# Design review: a nanobody against a Paenibacillus helix-turn-helix protein

The target is a helix-turn-helix protein from Paenibacillus, and the sequence used may cover just one domain. Its site spans helices and loops, mixing nonpolar side chains with histidines and acidic residues.

Target sequence: MLPFTRSCPLLRLNLQERMQIETLLNSVISEMRDQPTGYSLRIRNLAIELLLFTARRMLNHQILPSEERSPIETKVTEVVRYINAHFGEPLPLDMISNHFYISKSYLSRVFKEITGFGYSEYVSITRIREAERLLRDTNWSIMQISEHCGFDNFSHFGKMFKKLTGLSP

Starting nanobody: QVQLQESGGGLVQPGGSLRLSCAASGSTLSNAAVGWYRQVPGKERELVATIESDGDPLFADSARGRFTISRGNAKNTVYLQMNNLKPEDTAVYYCWSKDPRTPYGRTWGQGTQVTVSS

Structure prediction before any mutation:
Amino acid sequence: MLPFTRSCPLLRLNLQERMQIETLLNSVISEMRDQPTGYSLRIRNLAIELLLFTARRMLNHQILPSEERSPIETKVTEVVRYINAHFGEPLPLDMISNHFYISKSYLSRVFKEITGFGYSEYVSITRIREAERLLRDTNWSIMQISEHCGFDNFSHFGKMFKKLTGLSP
Amino acid sequence: QVQLQESGGGLVQPGGSLRLSCAASGSTLSNAAVGWYRQVPGKERELVATIESDGDPLFADSARGRFTISRGNAKNTVYLQMNNLKPEDTAVYYCWSKDPRTPYGRTWGQGTQVTVSS
């Protein structure tokens, strides 16, 4: 399971920065699970590293304008924002590529390069995360949740839910 | 609960135009995403165009540059203007809507036949 959805919603990280954060977080998880001698101090030091990383990123944003990002990173960020706002609606790649004035093949490739996920995969992950939330927080039927999250086919919803969560809905 | 009724289909010659309407009753379309599917018998359905709740239109490759989609403010209706029609546009066209503010899924109309033949 890829834990990207809610872990860093407020920070825009390039690929290298994302890998650094994931490494720090995994180290925290490992220390908490295994609790070796000195783990409390190690966790404190890891938290300080995370704060320092964040502070340095914030200072660089003040010095460097928001336009430092490459044009293609900006475009993919816009596509991601669109998916996050509209995942309950059909989002076929050809329609999104037409909307953002970028070819299907180029968007498909750069989307994966920048986000680490295929376009269709990212849409499914976003939909399944919301489906998980609705299953926890509402008494809506599984069919209603599936349709609300943008799945056209309940069989496909069940397969994707199991693939991404390991459980049947 | 919204109910949708398509109209405007029919027989047209290649190169002609048709305007499909999707009229809603029982609820407003102003906050809903609305779209059009088409289905040729024996083939998978194809999403043709949508107009998002915020008014952004999206088009499939097959529709780009030939079709436009718009909302009729006072009539609770969404229109699909289809220009320069080709024989491969022959299909049953279905409209659907979804209000992202409610837990209900998409609502579908009954469909309208569009036939493009020489």

Numbering runs sequentially along each chain and follows no antibody scheme. Initially, the binder's CDR1, CDR2 and nearby framework meet the target around Tyr82, Glu89, Pro90 and Met95, while CDR3 reaches toward target Trp140, His148 and Asp152. All structures here are computed, so every effect on binding is a prediction rather than a measurement.

Each candidate makes substitutions in the binder and is compared with the baseline, the best design so far.

## 1. Asp54→Ser and Tyr104→Leu

Combining Asp54→Ser in CDR2 with Tyr104→Leu in CDR3 ranks lower than the starting design. The original residues only graze target His86 and Gln144, respectively. The candidate cannot be placed reliably, so contacts offer no explanation, and neither substitution can be singled out.

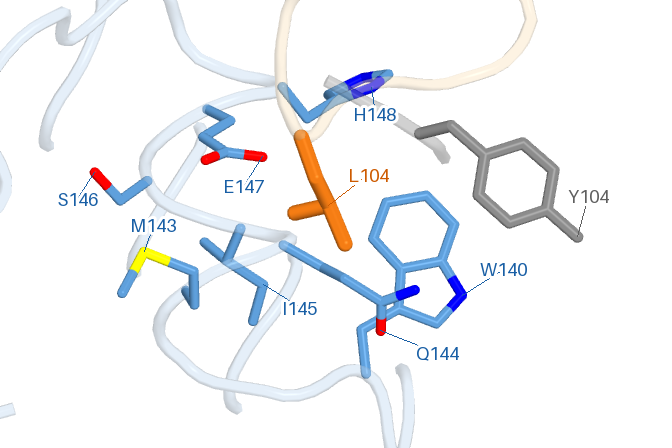
Tyr104→Leu overlaid on the baseline pose near target Trp140, Gln144 and Glu147, with the old side chain gray, the new one orange and target residues blue. Here and below, any dashes link polar atoms that lie close in one sampled model; the text follows the consensus of the predictions, so the two can differ.

## 2. Asp56→Glu

Asp56→Glu in CDR2 also ranks lower. The aspartate rests against target His99. Glutamate keeps the charge but adds a methylene group, which may fit poorly, though there is no dependable model of the complex to confirm this.

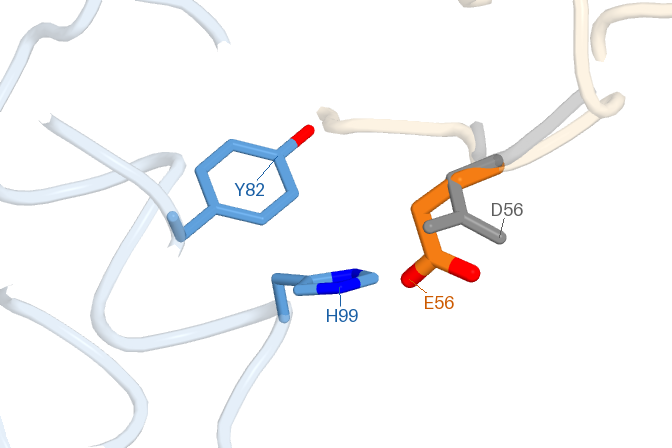
Asp56→Glu overlaid on the baseline pose, beside target Tyr82 and His99.

## 3. Ser53→Asp

With Ser53→Asp in CDR2, the candidate ranks lower, and the starting design remains the baseline. The serine lightly brushes target Glu89, so an aspartate could bring two negative charges together. Repulsion is only an inference, because the candidate's pose is uncertain.

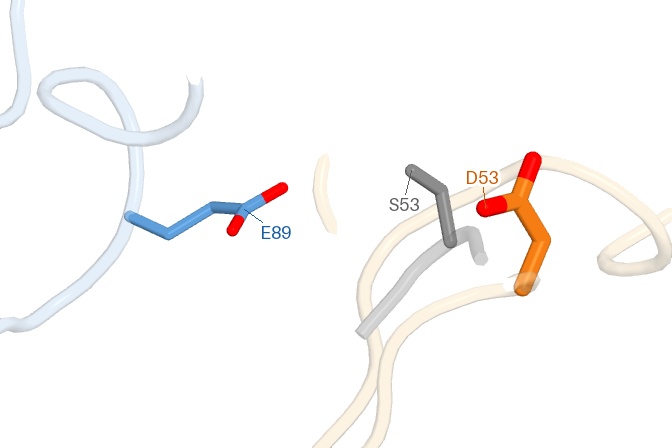
Ser53→Asp overlaid on the baseline pose, beside target Glu89.

## 4. Ala33→Val and Glu52→Asn

Ala33→Val in CDR1 and Glu52→Asn in CDR2 together rank far higher, and both are carried forward. Valine lies against target Glu89, as alanine does. Asparagine preserves the hydrogen bond to target Tyr82 and the contact with His86, although it no longer packs against Tyr82.

The pair also removes a negative charge from beside target Glu89. Relief of that repulsion is a plausible reason for the gain, but the larger valine may contribute, and the two effects are not separated.

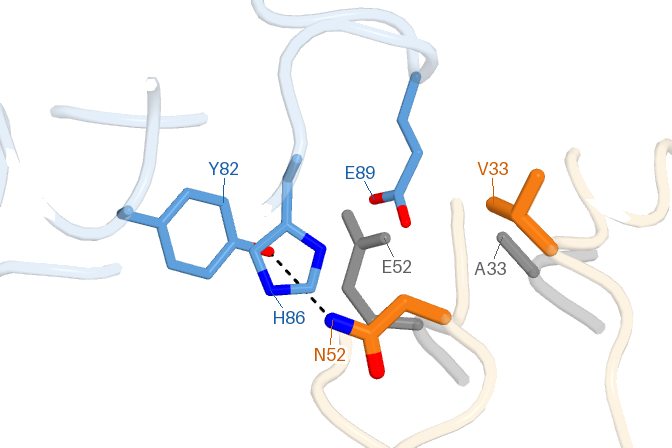
Glu52→Asn and Ala33→Val, with target Tyr82, His86 and Glu89.

## 5. Tyr104→Arg

Tyr104→Arg in CDR3 leaves the ranking essentially unchanged and is not kept. The tyrosine only skims target Glu147. Arginine could in principle pair with that acid, but it finds no stable partner in the model.

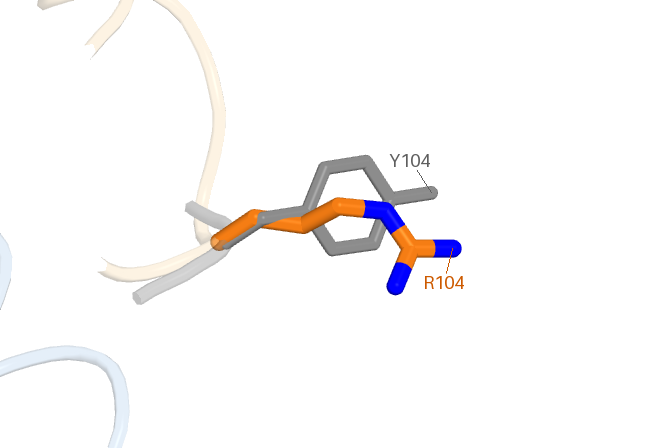
Tyr104→Arg, with no target residue near enough to be drawn.

## 6. Pro100→Ser

The CDR3 substitution Pro100→Ser ranks higher and enters the baseline. Both residues hydrogen-bond to target His148 through their backbone, so the local contact does not explain the gain. Elsewhere, binder Asn52 gains a hydrogen bond to target His86, while binder Asp56 loses contact with target His99. Removing proline's backbone constraint may let the nanobody settle differently.

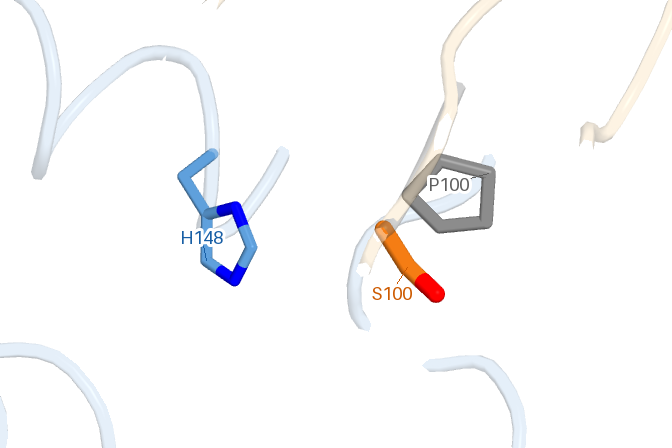
Pro100→Ser, beside target His148.

## 7. Phe59→Met and Pro103→Leu

A candidate carrying Phe59→Met in CDR2 and Pro103→Leu in CDR3 ranks about level with the baseline, and neither is adopted. Position 59 bonds to target Asn98 through its backbone, which either residue can supply. Leucine meets target Trp140 and Gln144, as proline does. New packing of binder Ala60 against target Met95, and binder Arg106 against target Asp152, brings no net benefit.

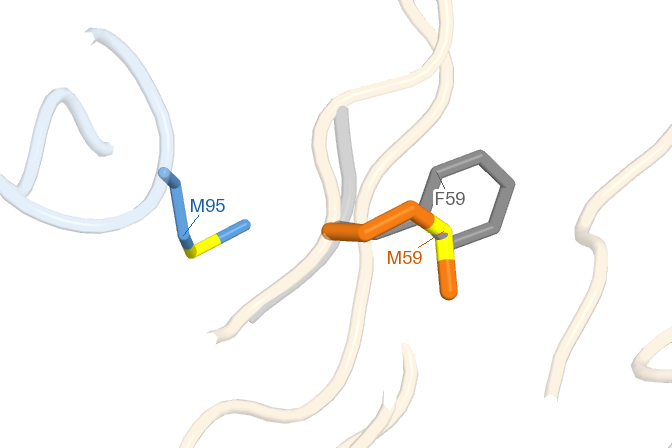
Phe59→Met, beside target Met95.

## 8. Thr50→Tyr

Thr50→Tyr in CDR2 ranks higher and gives a new baseline. Threonine scarcely reaches target Pro90 and Met95, whereas tyrosine packs against both and hydrogen-bonds to the Pro90 backbone. A ring tipped with a hydroxyl appears well suited to this nonpolar patch and its accessible backbone.

The neighboring contacts also rearrange. Binder Ser53 gains hydrogen bonds to target His86 and Glu89, and binder Asp54 gains one to His86. Meanwhile, binder Asn52 lets go of that histidine and binder Leu58 leaves target Tyr82. The gain may reflect both the ring and this reorganization.

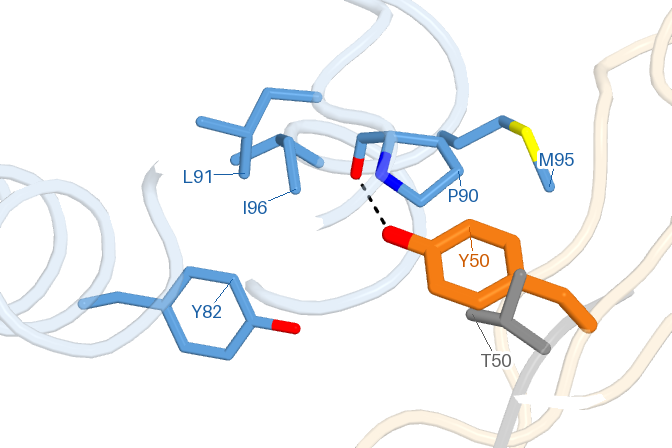
Thr50→Tyr, with target Tyr82, Pro90 and Met95.

## 9. Asn52→Tyr and Leu58→Gln

Pairing Asn52→Tyr with Leu58→Gln in CDR2 ranks far lower. Tyrosine lies against target His86 and Glu89 but lacks asparagine's hydrogen bond to target Tyr82. Glutamine retains leucine's contact with target Met95 and loses His99.

The hydrogen bonds from binder Ser53 and Asp54 disappear too, perhaps displaced by the bulky ring. New contacts, including a bond from binder Tyr37 to target Asp152, do not compensate. This candidate alone cannot apportion the loss.

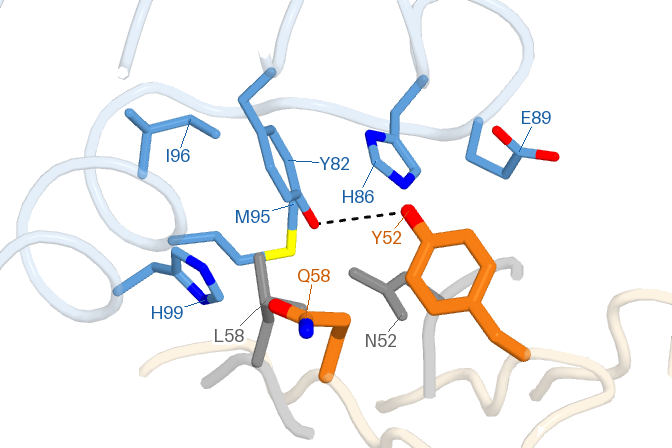
Leu58→Gln and Asn52→Tyr, with target Tyr82, His86, Glu89, Met95 and His99.

## 10. Val33→Phe and Tyr50→Thr

Val33→Phe in CDR1, made with the reversal Tyr50→Thr, ranks lower. Phenylalanine keeps contact with target Glu89 and extends to Pro90, but threonine touches only target Met95 and gives up the backbone bond. Binder Ser53 and Asp54 lose their hydrogen bonds, while binder Arg106 gains a salt bridge to target Glu147. Given candidate 8, losing the tyrosine could account for the drop, leaving phenylalanine's own effect unknown.

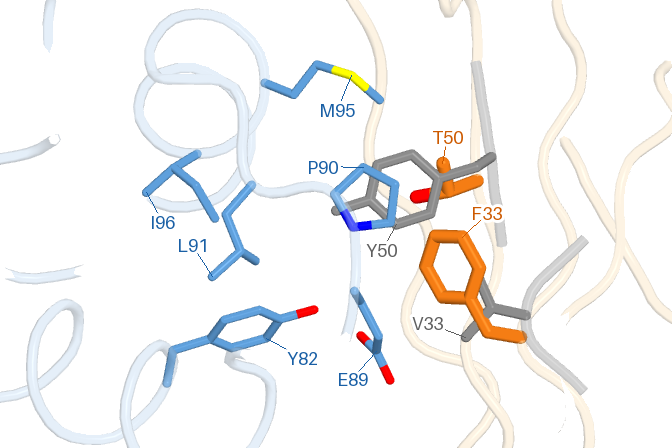
Tyr50→Thr and Val33→Phe, with target Glu89, Pro90 and Met95.

## 11. Phe59→Tyr and Tyr104→Arg

The ranking holds roughly steady with Phe59→Tyr and Tyr104→Arg, so the baseline stays. The backbone bond from position 59 to target Asn98 survives the added hydroxyl. Arginine gives up a marginal contact with target Gln144 and again forms nothing lasting.

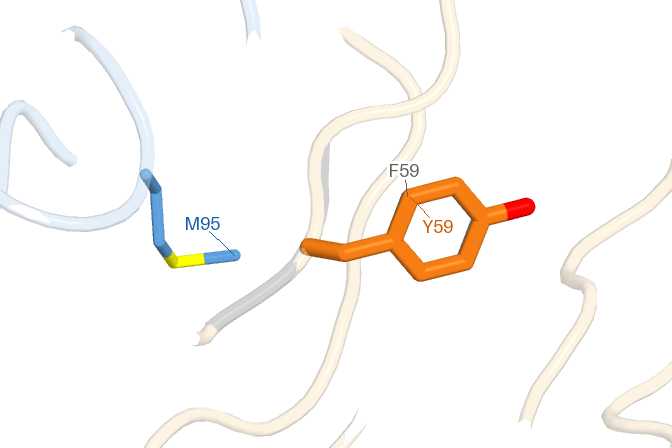
Phe59→Tyr, beside target Met95.

## 12. Ser100→Arg

Ser100→Arg in CDR3 ranks about the same and is set aside. In this baseline, serine only brushes target His148. Arginine reaches target Ala85 and Glu89 as well, but all its contacts are glancing and no salt bridge forms.

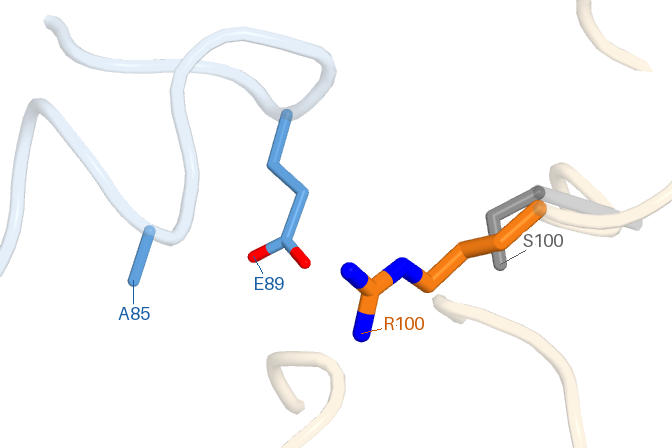
Ser100→Arg, with target Ala85 and Glu89.

## 13. Tyr104→His

Tyr104→His makes no clear difference to the ranking and is not retained. Tyrosine's faint contact with target Gln144 is lost, and histidine establishes no stable replacement. As with arginine, this suggests that the side chain contributes little to the interface.

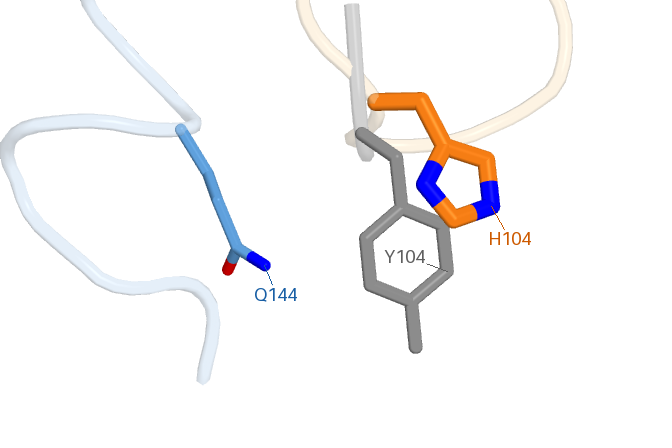
Tyr104→His, beside target Gln144.

## 14. Tyr50→Arg

With Tyr50→Arg, the candidate ranks far lower. Arginine forms a salt bridge with target Glu89 and a hydrogen bond to Tyr82, but abandons the packing against target Pro90 and Met95 and the backbone bond. Binder Asp56 replaces Asn52 as a partner for target Tyr82, and binder Ser53 loses both its hydrogen bonds. A complementary charge apparently cannot make up for uncovering the nonpolar patch and disturbing the nearby bonds.

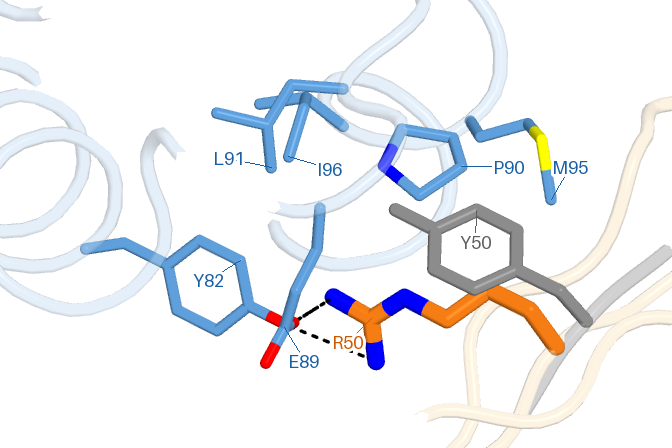
Tyr50→Arg, with target Tyr82, Glu89, Pro90 and Met95.

## 15. Gly105→Asp

Gly105→Asp in CDR3 ranks roughly alongside the baseline, which keeps its glycine. That glycine hardly meets target Glu147, and aspartate places a like charge nearby. The lack of a clear penalty suggests that this edge of the interface is exposed or mobile enough to tolerate it.

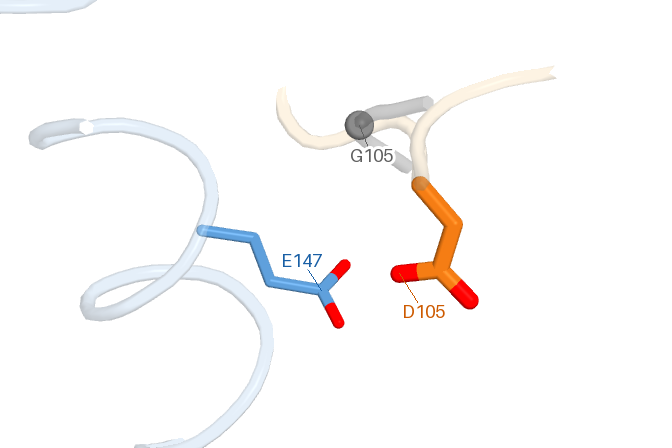
Gly105→Asp, beside target Glu147.

## 16. Gly105→Arg

The opposite charge, Gly105→Arg, also ranks about the same and is not kept. The new hydrogen bond to target Glu147 comes from the residue's backbone, with no salt bridge. Binder Pro103 trades target Gln144 for His148, while binder Lys98 stops packing against that histidine. These shifts may offset one another.

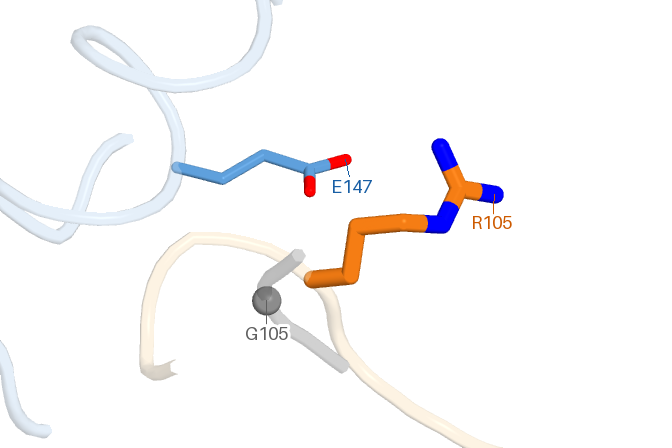
Gly105→Arg, beside target Glu147.

## 17. Leu58→Gly

Leu58→Gly in CDR2 ranks far lower. Leucine spans target Met95 and His99, whereas glycine has no side chain and allows more backbone motion. Lost packing and a looser loop are both plausible causes, but the candidate yields no trustworthy pose.

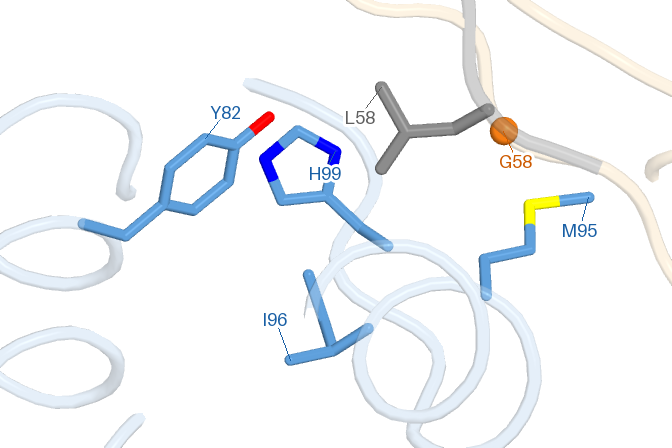
Leu58→Gly, with target Tyr82, Met95, Ile96 and His99.

## 18. Leu58→Gln

On its own, Leu58→Gln ranks lower. Glutamine touches and hydrogen-bonds to target His99 but leaves Met95. Binder Ala60 and Asp56 also lose their packing, although binder Tyr50 and Asn52 gain some. Together with the glycine result, this points to a need for nonpolar bulk at position 58. The drop is smaller than in candidate 9, suggesting that Asn52→Tyr adds a cost there.

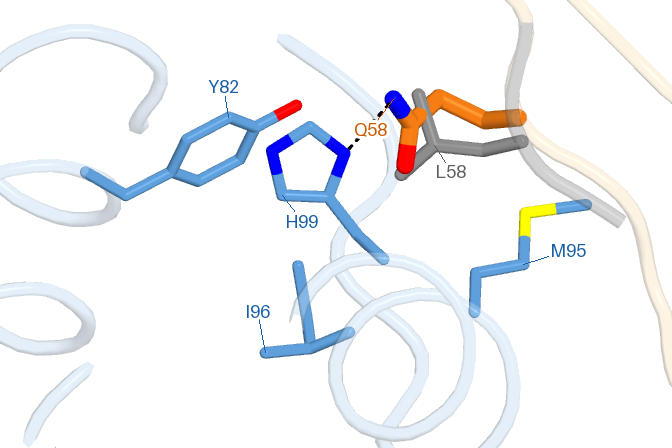
Leu58→Gln, with target Tyr82, Met95, Ile96 and His99.

## The resulting design

Candidate 8 is the best overall, carrying Ala33→Val, Thr50→Tyr, Glu52→Asn and Pro100→Ser. It ranks far higher than the starting nanobody, and its interface is predicted with confidence.

Final sequence: QVQLQESGGGLVQPGGSLRLSCAASGSTLSNAVVGWYRQVPGKERELVAYINSDGDPLFADSARGRFTISRGNAKNTVYLQMNNLKPEDTAVYYCWSKDSRTPYGRTWGQGTQVTVSS

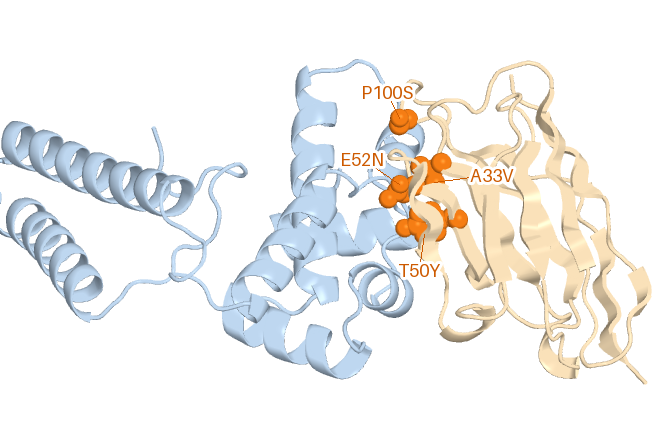
The whole final complex, with the target pale blue, the binder pale orange and the side chains that differ from the start as orange spheres.

## What this target wants from a binder

The predictions favor nonpolar coverage of target Pro90 and Met95. Binder Tyr50 supplies a ring and a hydrogen bond to the target backbone, Leu58 links target Met95 and His99, and binder Leu47, Ala60 and Trp96 add packing.

Beside that patch, they favor compact polar residues: binder Asn52, Ser53 and Asp54 bond to target Tyr82, His86 and Glu89. Neutral Asn52 is favored together with Val33, while serine outranks proline at binder position 100 and aspartate outranks glutamate at 56. Binder Asp61 and Arg64 engage target Asn98, binder Lys98 bonds to the target backbone, and binder Arg106 pairs with target Asp152, though these four positions are untested.

The models argue against arginine or threonine at binder position 50, glycine or glutamine at 58, aspartate at 53, and probably an acid or a bulky ring at 52. The substitutions tried at binder positions 59 and 103–105 offer no gain, and adding arginine near the target's acids does not improve predicted binding.